# Editing a minibinder against a DUF1573 domain-containing protein

A phenylalanine stood out among the many charged side chains at the binding site of the target, a DUF1573 domain-containing protein from a Bacteroidota bacterium. A 66-residue helical minibinder lay across it. All structures and effects on binding described here came from computational prediction, and none was measured in a laboratory.

Target sequence: MKSRLFALALFLLSLCEINAQAKFVVKDSKKNFGFVKKGEVVKIEYEITNEGNEPLVITGAEISCSCTKVEYSPQPISPGKTIKFYILFDTKTVYDRQDRTLEVLSNDPKGPKTLRYKGIILDKN

Starting binder: GRNYYYDRQKRILRRILAERAGKKGKKKASEEEVDALWDNDDFFDSLTPEEIELMERFMDEEDAAA

Backbone model:
């Protein structure tokens, strides 16, 4: 009777379901850039590790302020590899205490990852 | 990553910490203690408006001396 063999085959196929995924892991998701004079561009460095078993591809960032840009390699990140990711924060139009976030988009199935950067803009004017 | 911004900020931060230490009679912070402050939200949140104004003044003094 082939019904038991079919059921066994379906069961074995279900055992082959592996969590094949990229996994975006940031060492320190919050960075304090200290204090800078207004008008400077602050480059804030993050370390991103792919702790998954599929290549991790960063596809962009959701940013709500034109004051902020990102810089990263578009190449897929191999499992176990660590790369640098940069936030470039232009302080020309901002002031005082800053506490900002952005979302990094990738093929990590857990969805976007939040990066936070904070500091003080010194503006004597 | 960390460049001339960090070095200048570290110098200014040492001056602020020295002001605090002098007012309270405490010893100056070690270099390791200063380096650890970048990840200390409580420290940066504790800076008074007067201390922030001093930071601006100290930075202006360094710029004028360069």
């Amino acid at each position: 009777m082939k019904s038991r063999l079919f059921a066994l085959a379906l069961f074995l196929l279900s055992l082959c379901e592996i969590n094949a995924q990229a996994k975006f892991v940031v060492k320190d998701s919050k960075k304090n850039f200290g204090f800078v004079k207004k008008g400077e561009v602050v480059k804030i460095e993050y370390e991103i590790t792919n702790e998954g078993n599929e290549p991790l591809v960063i596809t962009g960032a959701e940013i709500s302020c034109s004051c902020t840009k990102v810089e990263y390699s578009p190449q897929p990140i191999s499992p176990g590899k660590t790369i640098k990711f940069y936030i470039l924060f232009d302080t020309k139009t901002v002031y005082d205490r800053q506490d900002r976030t952005l979302e990094v988009l990738s093929n990590d199935p857990k969805g976007p990852k939040t990066l936070r950067y904070k500091g003080i803009i010194l503006d004597k004017n | 990553g960390r460049n001339y911004y960090y070095d200048r900020q570290k110098r200014i931060l040492r001056r602020i910490l020295a002001e605090r230490a002098g007012k309270k009679g405490k010893k100056k912070a070690s270099e390791e203690e200063v380096d650890a402050l970048w990840d200390n939200d409580d420290f940066f949140d504790s800076l008074t408006p007067e201390e922030i104004e001093l930071m601006e003044r100290f930075m202006d003094e360094e710029d004028a001396a360069a």

Binder residues Q9, I12, M55 and M59 initially surrounded that phenylalanine, target F35. Binder D41 and D45 paired with target K118, while D60 and D63 paired with target K37. Each step edited the binder and was compared with the reference, the best design up to that point.

## Step 1: D41→Q/D63→E

D41→Q/D63→E left predicted binding about the same. In helix 3, D41 had formed salt bridges with target K30 and K118, whereas the neutral glutamine only rested against K118. In helix 4, the longer E63 kept the bridge to target K37 and packed against it, but approached the like charge of E40. The edits were not retained.

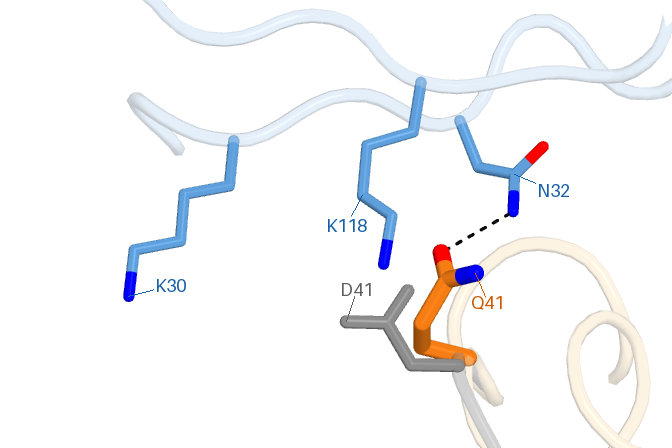
D41→Q near target K30, N32 and K118, with the old side chain gray, the new one orange and target residues blue. Throughout, dashed lines are the polar contacts of just the one model drawn; a bond that most other predictions lack is treated as absent in the text.

## Step 2: R8→N

With R8→N, predicted binding was essentially unchanged, and the reference stood. The short, neutral asparagine in helix 1 gave up the salt bridge to target E40. Other contacts rearranged: binder I12 left target F35, L47 reached it, and D41 gained a bridge to target R116. The E40 pairing therefore appeared dispensable.

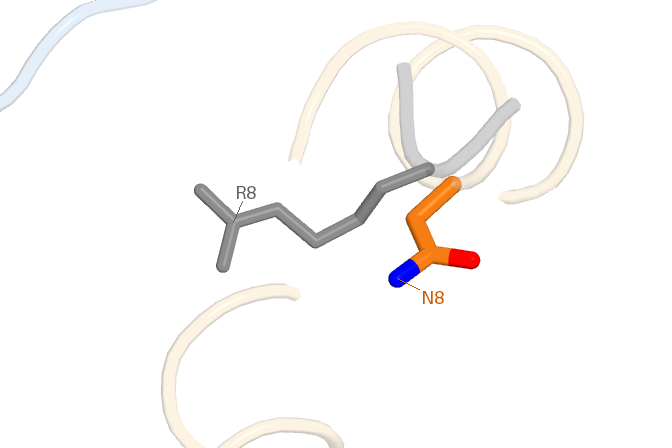
R8→N, with the old binder laid onto the new pose and no target residue close enough to be drawn.

## Step 3: Q9→L

The Q9→L variant was predicted to bind far more weakly and was discarded. Q9, in helix 1, had hydrogen-bonded to the backbone of target F33 and F35 while lying against G34 and F35. Leucine cannot make those side-chain bonds, which probably explained why the model found no reliable placement for the binder.

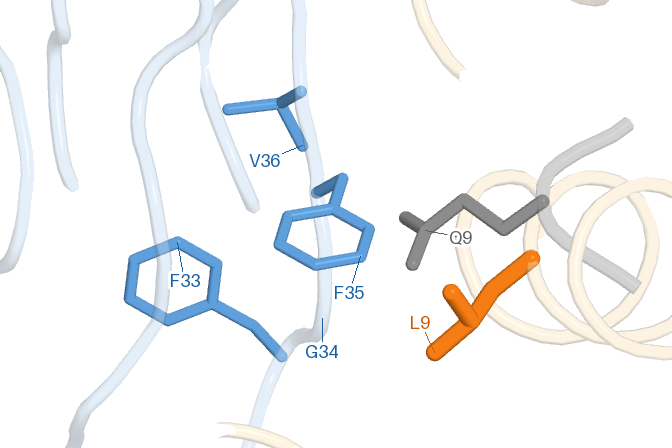
Q9→L beside target F33, G34, F35 and V36.

## Step 4: D41→K/M59→A

Weaker binding was predicted for D41→K/M59→A, which was dropped. Lysine put a positive charge where aspartate had paired with target K30 and K118. Alanine removed most of a helix 4 side chain that had covered target F35, K37 and L122. The binding geometry became uncertain, and either edit could have been responsible.

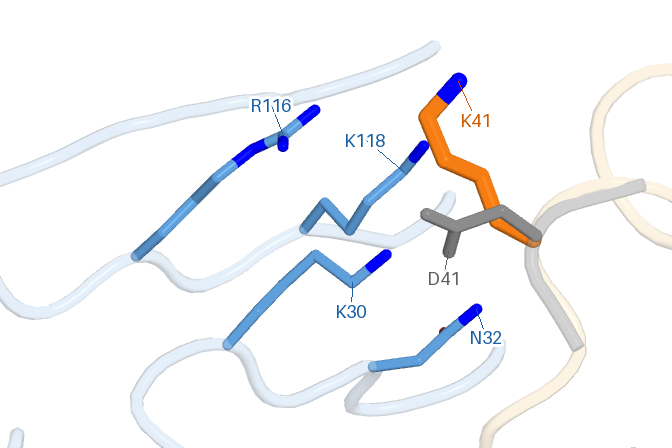
D41→K near target K30, N32, R116 and K118, with the variant laid onto the earlier design's pose.

## Step 5: D45→E

D45→E was predicted to bind more weakly and was not kept. D45, in helix 3, had formed a salt bridge with target K118. Glutamate preserved the charge but added a methylene group, so reach may have mattered here. The variant's placement was too uncertain to confirm this.

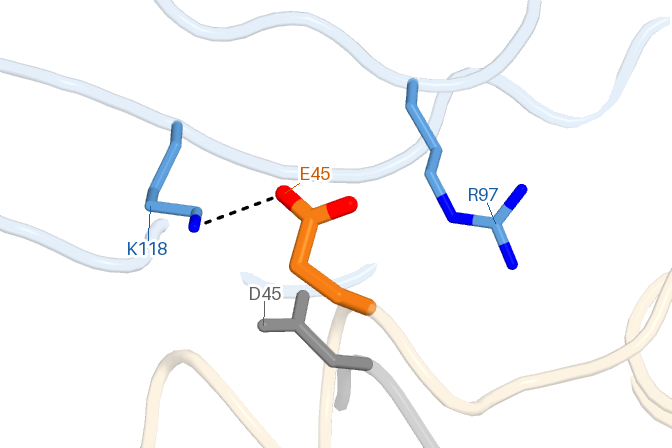
D45→E near target R97 and K118.

## Step 6: Q9→N/F44→W

Q9→N/F44→W was predicted to bind more tightly and became the reference. The shorter N9 lost the contacts with target F33 and G34 but still packed on F35 and bonded to its backbone. In helix 3, W44 preserved the packing on target N32 and G34 and the main-chain bond to R97, and its larger ring also reached F35. That added coverage was a plausible benefit, although the edits were not tested separately.

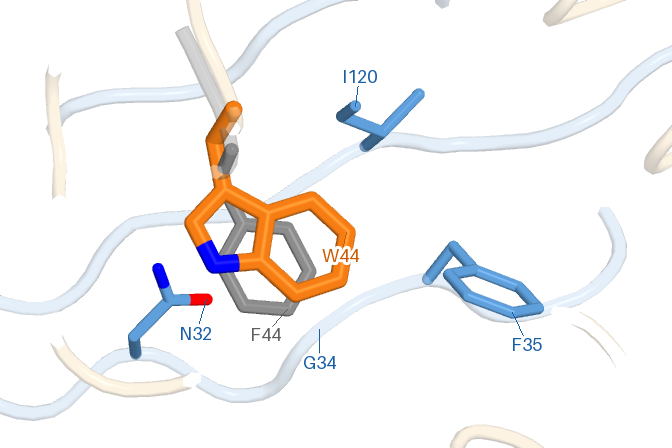
F44→W against target N32, G34, F35 and I120.

## Step 7: L47→E

Predicted binding weakened with L47→E, so leucine stayed. This loop residue had bonded to target R97 through its main chain. Glutamate lost that bond and only grazed R97 and I120, forming no salt bridge despite the nearby arginine. Binder E56 also lost its bond to the target D123 backbone. Several new packing contacts, including binder L13 on target F35, apparently did not compensate.

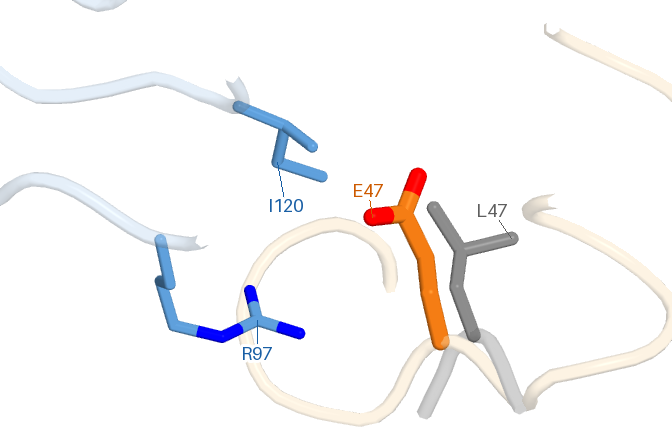
L47→E beside target R97 and I120.

## Step 8: R8→L/M55→R

For R8→L/M55→R, the model predicted much weaker binding, and the pair was rejected. No dependable complex emerged. Leucine removed the bridge to target E40, a loss tolerated in step 2. Suspicion thus fell more on arginine, which introduced a charge where M55, in helix 4, had packed against the nonpolar target residues F35 and L122.

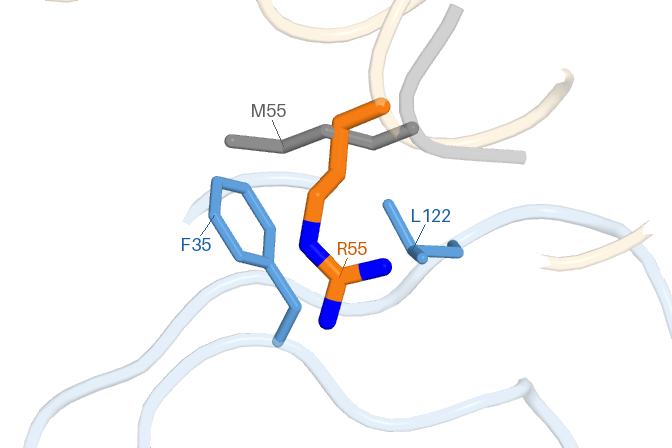
M55→R next to target F35 and L122.

## Step 9: Y5→H/E56→F

The Y5→H/E56→F variant was predicted to bind more tightly and replaced the reference. In the N-terminal loop, histidine only brushed target V36, on which tyrosine had packed. In helix 4, F56 gave up the hydrogen bond to the target D123 backbone but lay against K37, L122, D123 and K124. An aromatic ring can cover both leucine and the aliphatic stems of lysines, which may have helped, though neither edit was isolated.

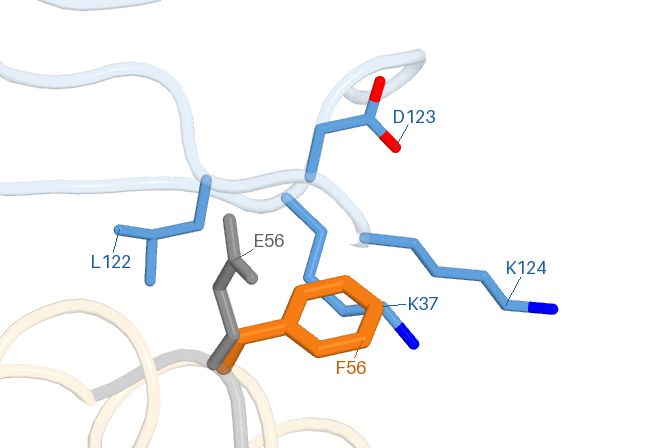
E56→F among target K37, L122, D123 and K124.

## Step 10: H5→F/N9→L

H5→F/N9→L was predicted to bind far more weakly and was set aside. The complex could not be modelled with confidence. H5 had made only marginal contact with target V36, but N9 had bonded to the F35 backbone. As in step 3, leucine removed a hydrogen-bonding amide, making it the likelier cause.

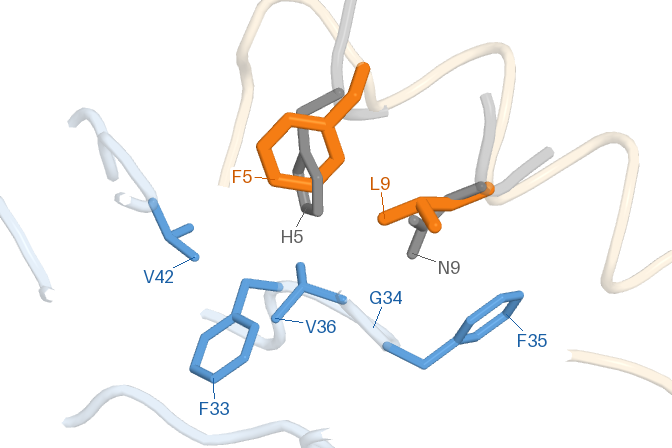
N9→L and H5→F near target F33, G34, F35, V36 and V42.

## Step 11: L13→F/D60→H

A large loss in predicted binding followed L13→F/D60→H, and the reference was kept. In helix 1, phenylalanine skimmed target F35 just as leucine had. In helix 4, histidine abandoned the salt bridge to target K37, and binder M55 also came away from target L122. These losses may have outweighed new contacts with target F33 and K118.

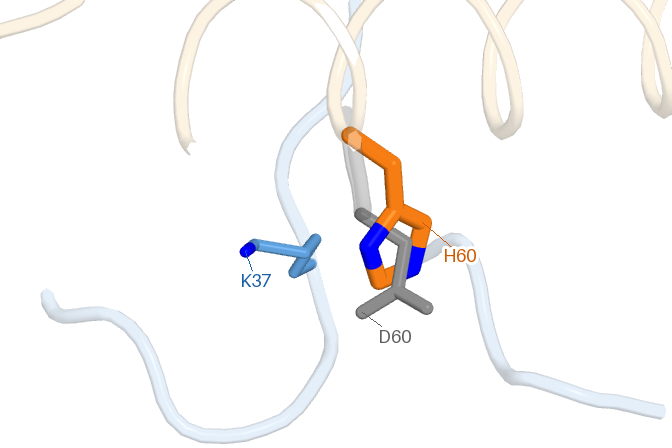
D60→H near target K37.

## Step 12: M55→R/D63→N

M55→R/D63→N was also predicted to bind much more weakly and was discarded. Asparagine removed a charge that had paired with target K37, though close to E40. Arginine again replaced the methionine on target F35 and L122, and again no reliable pose was found. The repetition suggested that this patch was a poor home for a bulky, charged group, although arginine was never tried alone.

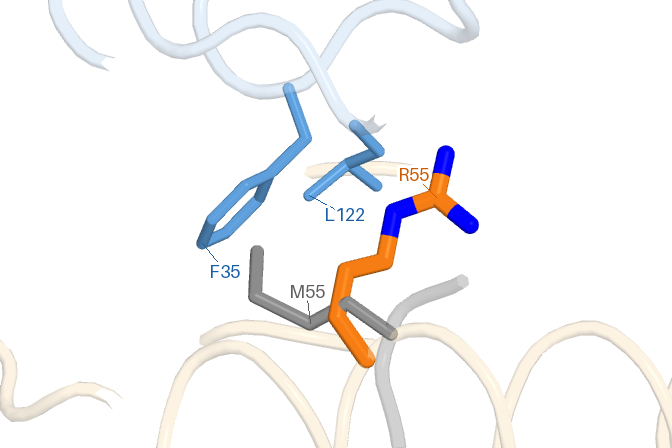
M55→R beside target F35 and L122.

## Step 13: D41→P/D63→Y

Predicted binding fell sharply with D41→P/D63→Y, which was not retained. The edits removed the carboxylates that had paired with target K30 and K118 and with K37, respectively. Proline, lacking a backbone NH, may also have disturbed helix 3. With the binder's placement unresolved, these effects could not be separated.

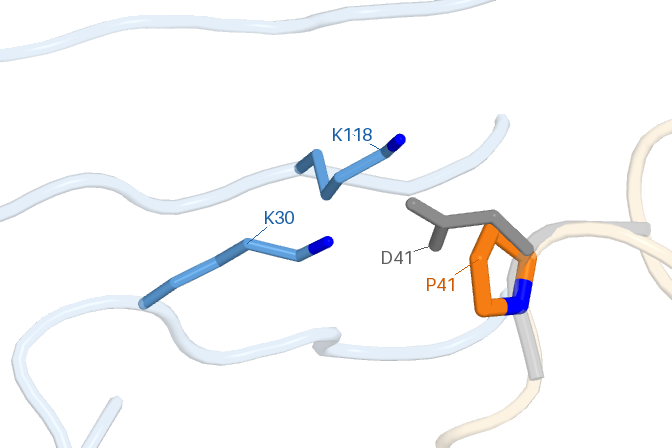
D41→P near target K30 and K118, with the variant laid onto the earlier design's pose.

## Step 14: R8→A/I52→W

The R8→A/I52→W variant was predicted to bind far more weakly and was rejected. Alanine lost the bridge to target E40. In helix 4, I52 had scarcely reached target R97 and L122, whereas tryptophan packed on I120 and L122. However, binder D41 lost target K30, W44 left G34, and W38 lost its bond to the N32 backbone. The bulky ring may have displaced these contacts, but a contribution from alanine could not be excluded.

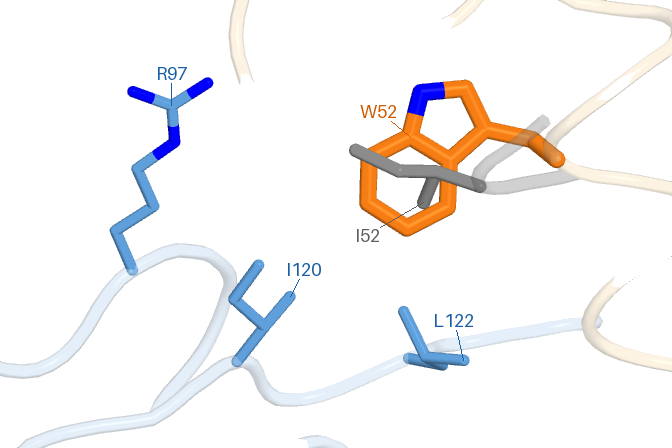
I52→W near target R97, I120 and L122.

## Step 15: I52→L

Tighter binding was predicted for I52→L, which became the reference. Leucine packed on target I120 and L122, as tryptophan had, but without the accompanying losses, and binder L13 settled onto target F35. Leucine branches farther from the backbone than isoleucine, which probably let it reach this nonpolar patch with no added bulk.

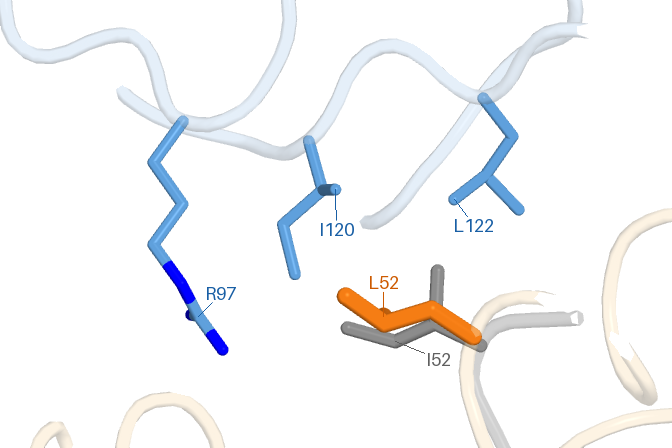
I52→L near target R97, I120 and L122.

## Step 16: N3→P

N3→P made no appreciable difference to predicted binding and was not adopted. This loop position exchanged a glancing contact with target K43 for one with N32. Binder Y4 gained packing on target V41 and V42, while W38 lost a main-chain bond to N32, changes that may have offset each other.

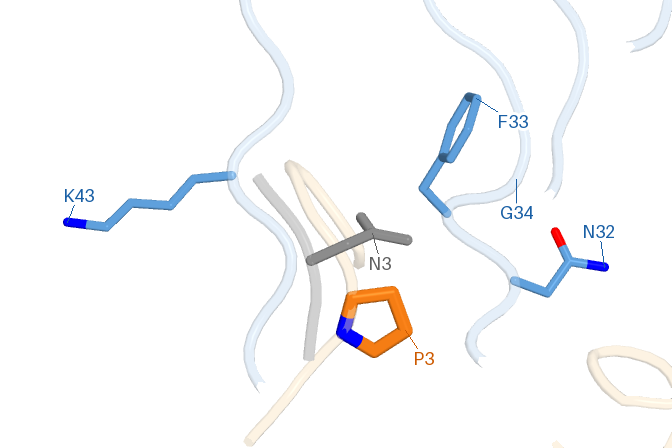
N3→P near target N32, F33, G34 and K43.

## Step 17: N9→F/L47→E

With N9→F/L47→E, the design was predicted to bind much more weakly, and the reference stood. Its position on the target was uncertain. Phenylalanine could not reproduce the asparagine's bond to the target F35 backbone, and glutamate at 47 had already cost the R97 bond in step 7. Both probably contributed.

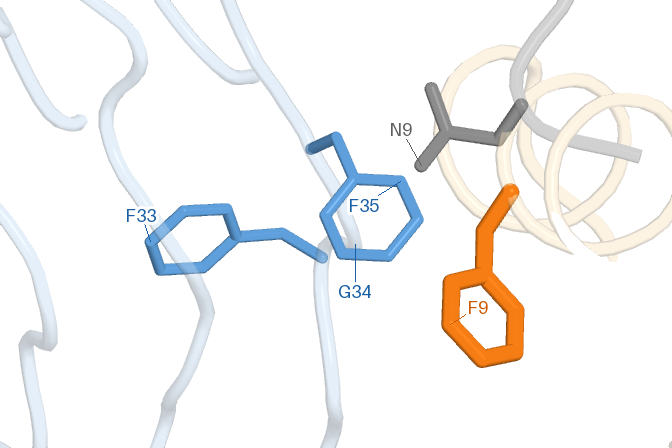
N9→F beside target F33, G34 and F35.

## Step 18: N3→Q/D41→R

N3→Q/D41→R greatly weakened predicted binding and was dropped. Q3 lost only a faint contact with target K43. R41 forfeited the bridges to target K30 and K118 and lay against the like-charged R97. The binder shifted, with D39 taking up K118 while R8 lost target E40 and W38 lost its bonds to target N32. Since neutral glutamine had been tolerated at 41 in step 1, repulsion seemed a better explanation than the missing bridges alone.

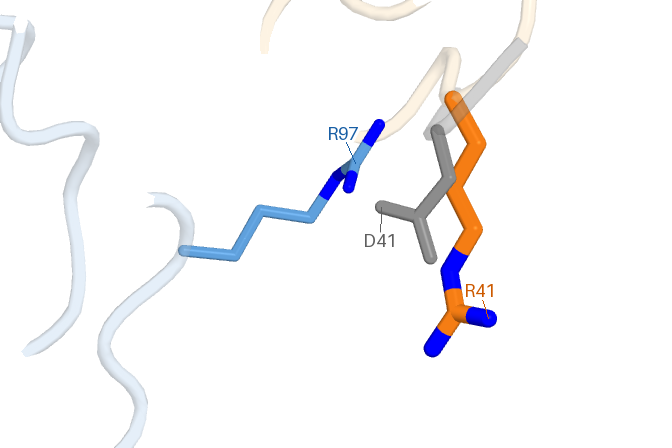
D41→R against target R97, with the old binder laid onto the new pose.

## Step 19: G1→E/M55→T

Predicted binding held about level with G1→E/M55→T, so the reference was unchanged. Neither residue at the N-terminus made lasting contact with the target. Threonine still packed on target F35 and L122, and binder H5 gained a bond to the target F33 backbone. Position 55 thus accepted a smaller, uncharged side chain.

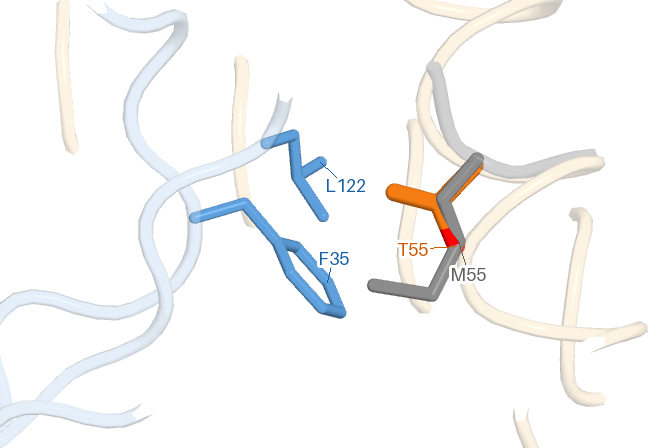
M55→T against target F35 and L122.

## The final design and what the target wants

The best design was the reference from step 15, carrying Y5→H/Q9→N/F44→W/I52→L/E56→F. It was predicted to bind far more tightly than the starting binder, with a confidently modelled interface.

Final binder: GRNYHYDRNKRILRRILAERAGKKGKKKASEEEVDALWDNDDFWDSLTPEELELMFRFMDEEDAAA

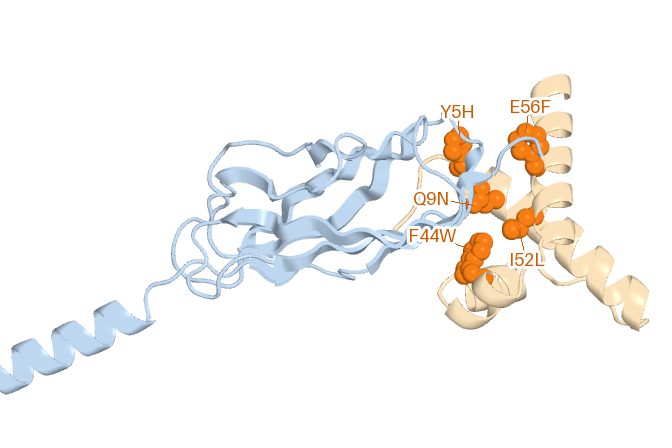
The final complex, with the target pale blue, the binder pale orange and side chains that differ from the start as orange spheres.

The predictions favored nonpolar coverage of target F35, I120 and L122. Binder I12, L13, W44, M55 and M59 gathered around F35, L52 fitted against I120 and L122, and F56 extended the cover toward K37 and K124. Leucine at 52 was the only improvement shown by a single edit, while the aromatic rings at 44 and 56 each arrived with a partner.

Backbone hydrogen bonds framed this patch. The predictions favored an amide side chain at binder position 9 to engage the target F35 backbone, and leucine over glutamate at 47, whose main chain met target R97. Binder W38 also bonded to target N32. At the edges, acidic residues suited the target's lysines: D41 faced K30 and K118, D60 and D63 faced K37, and aspartate was preferred to glutamate at 45.

The predictions disfavored nonpolar side chains at 9 and, on the evidence of paired edits, positive charge at 41 or 55, proline at 41, and possibly tryptophan at 52 or loss of the acid at 60. Binder positions 1 and 3 and the salt bridge from R8 to target E40 appeared to matter less.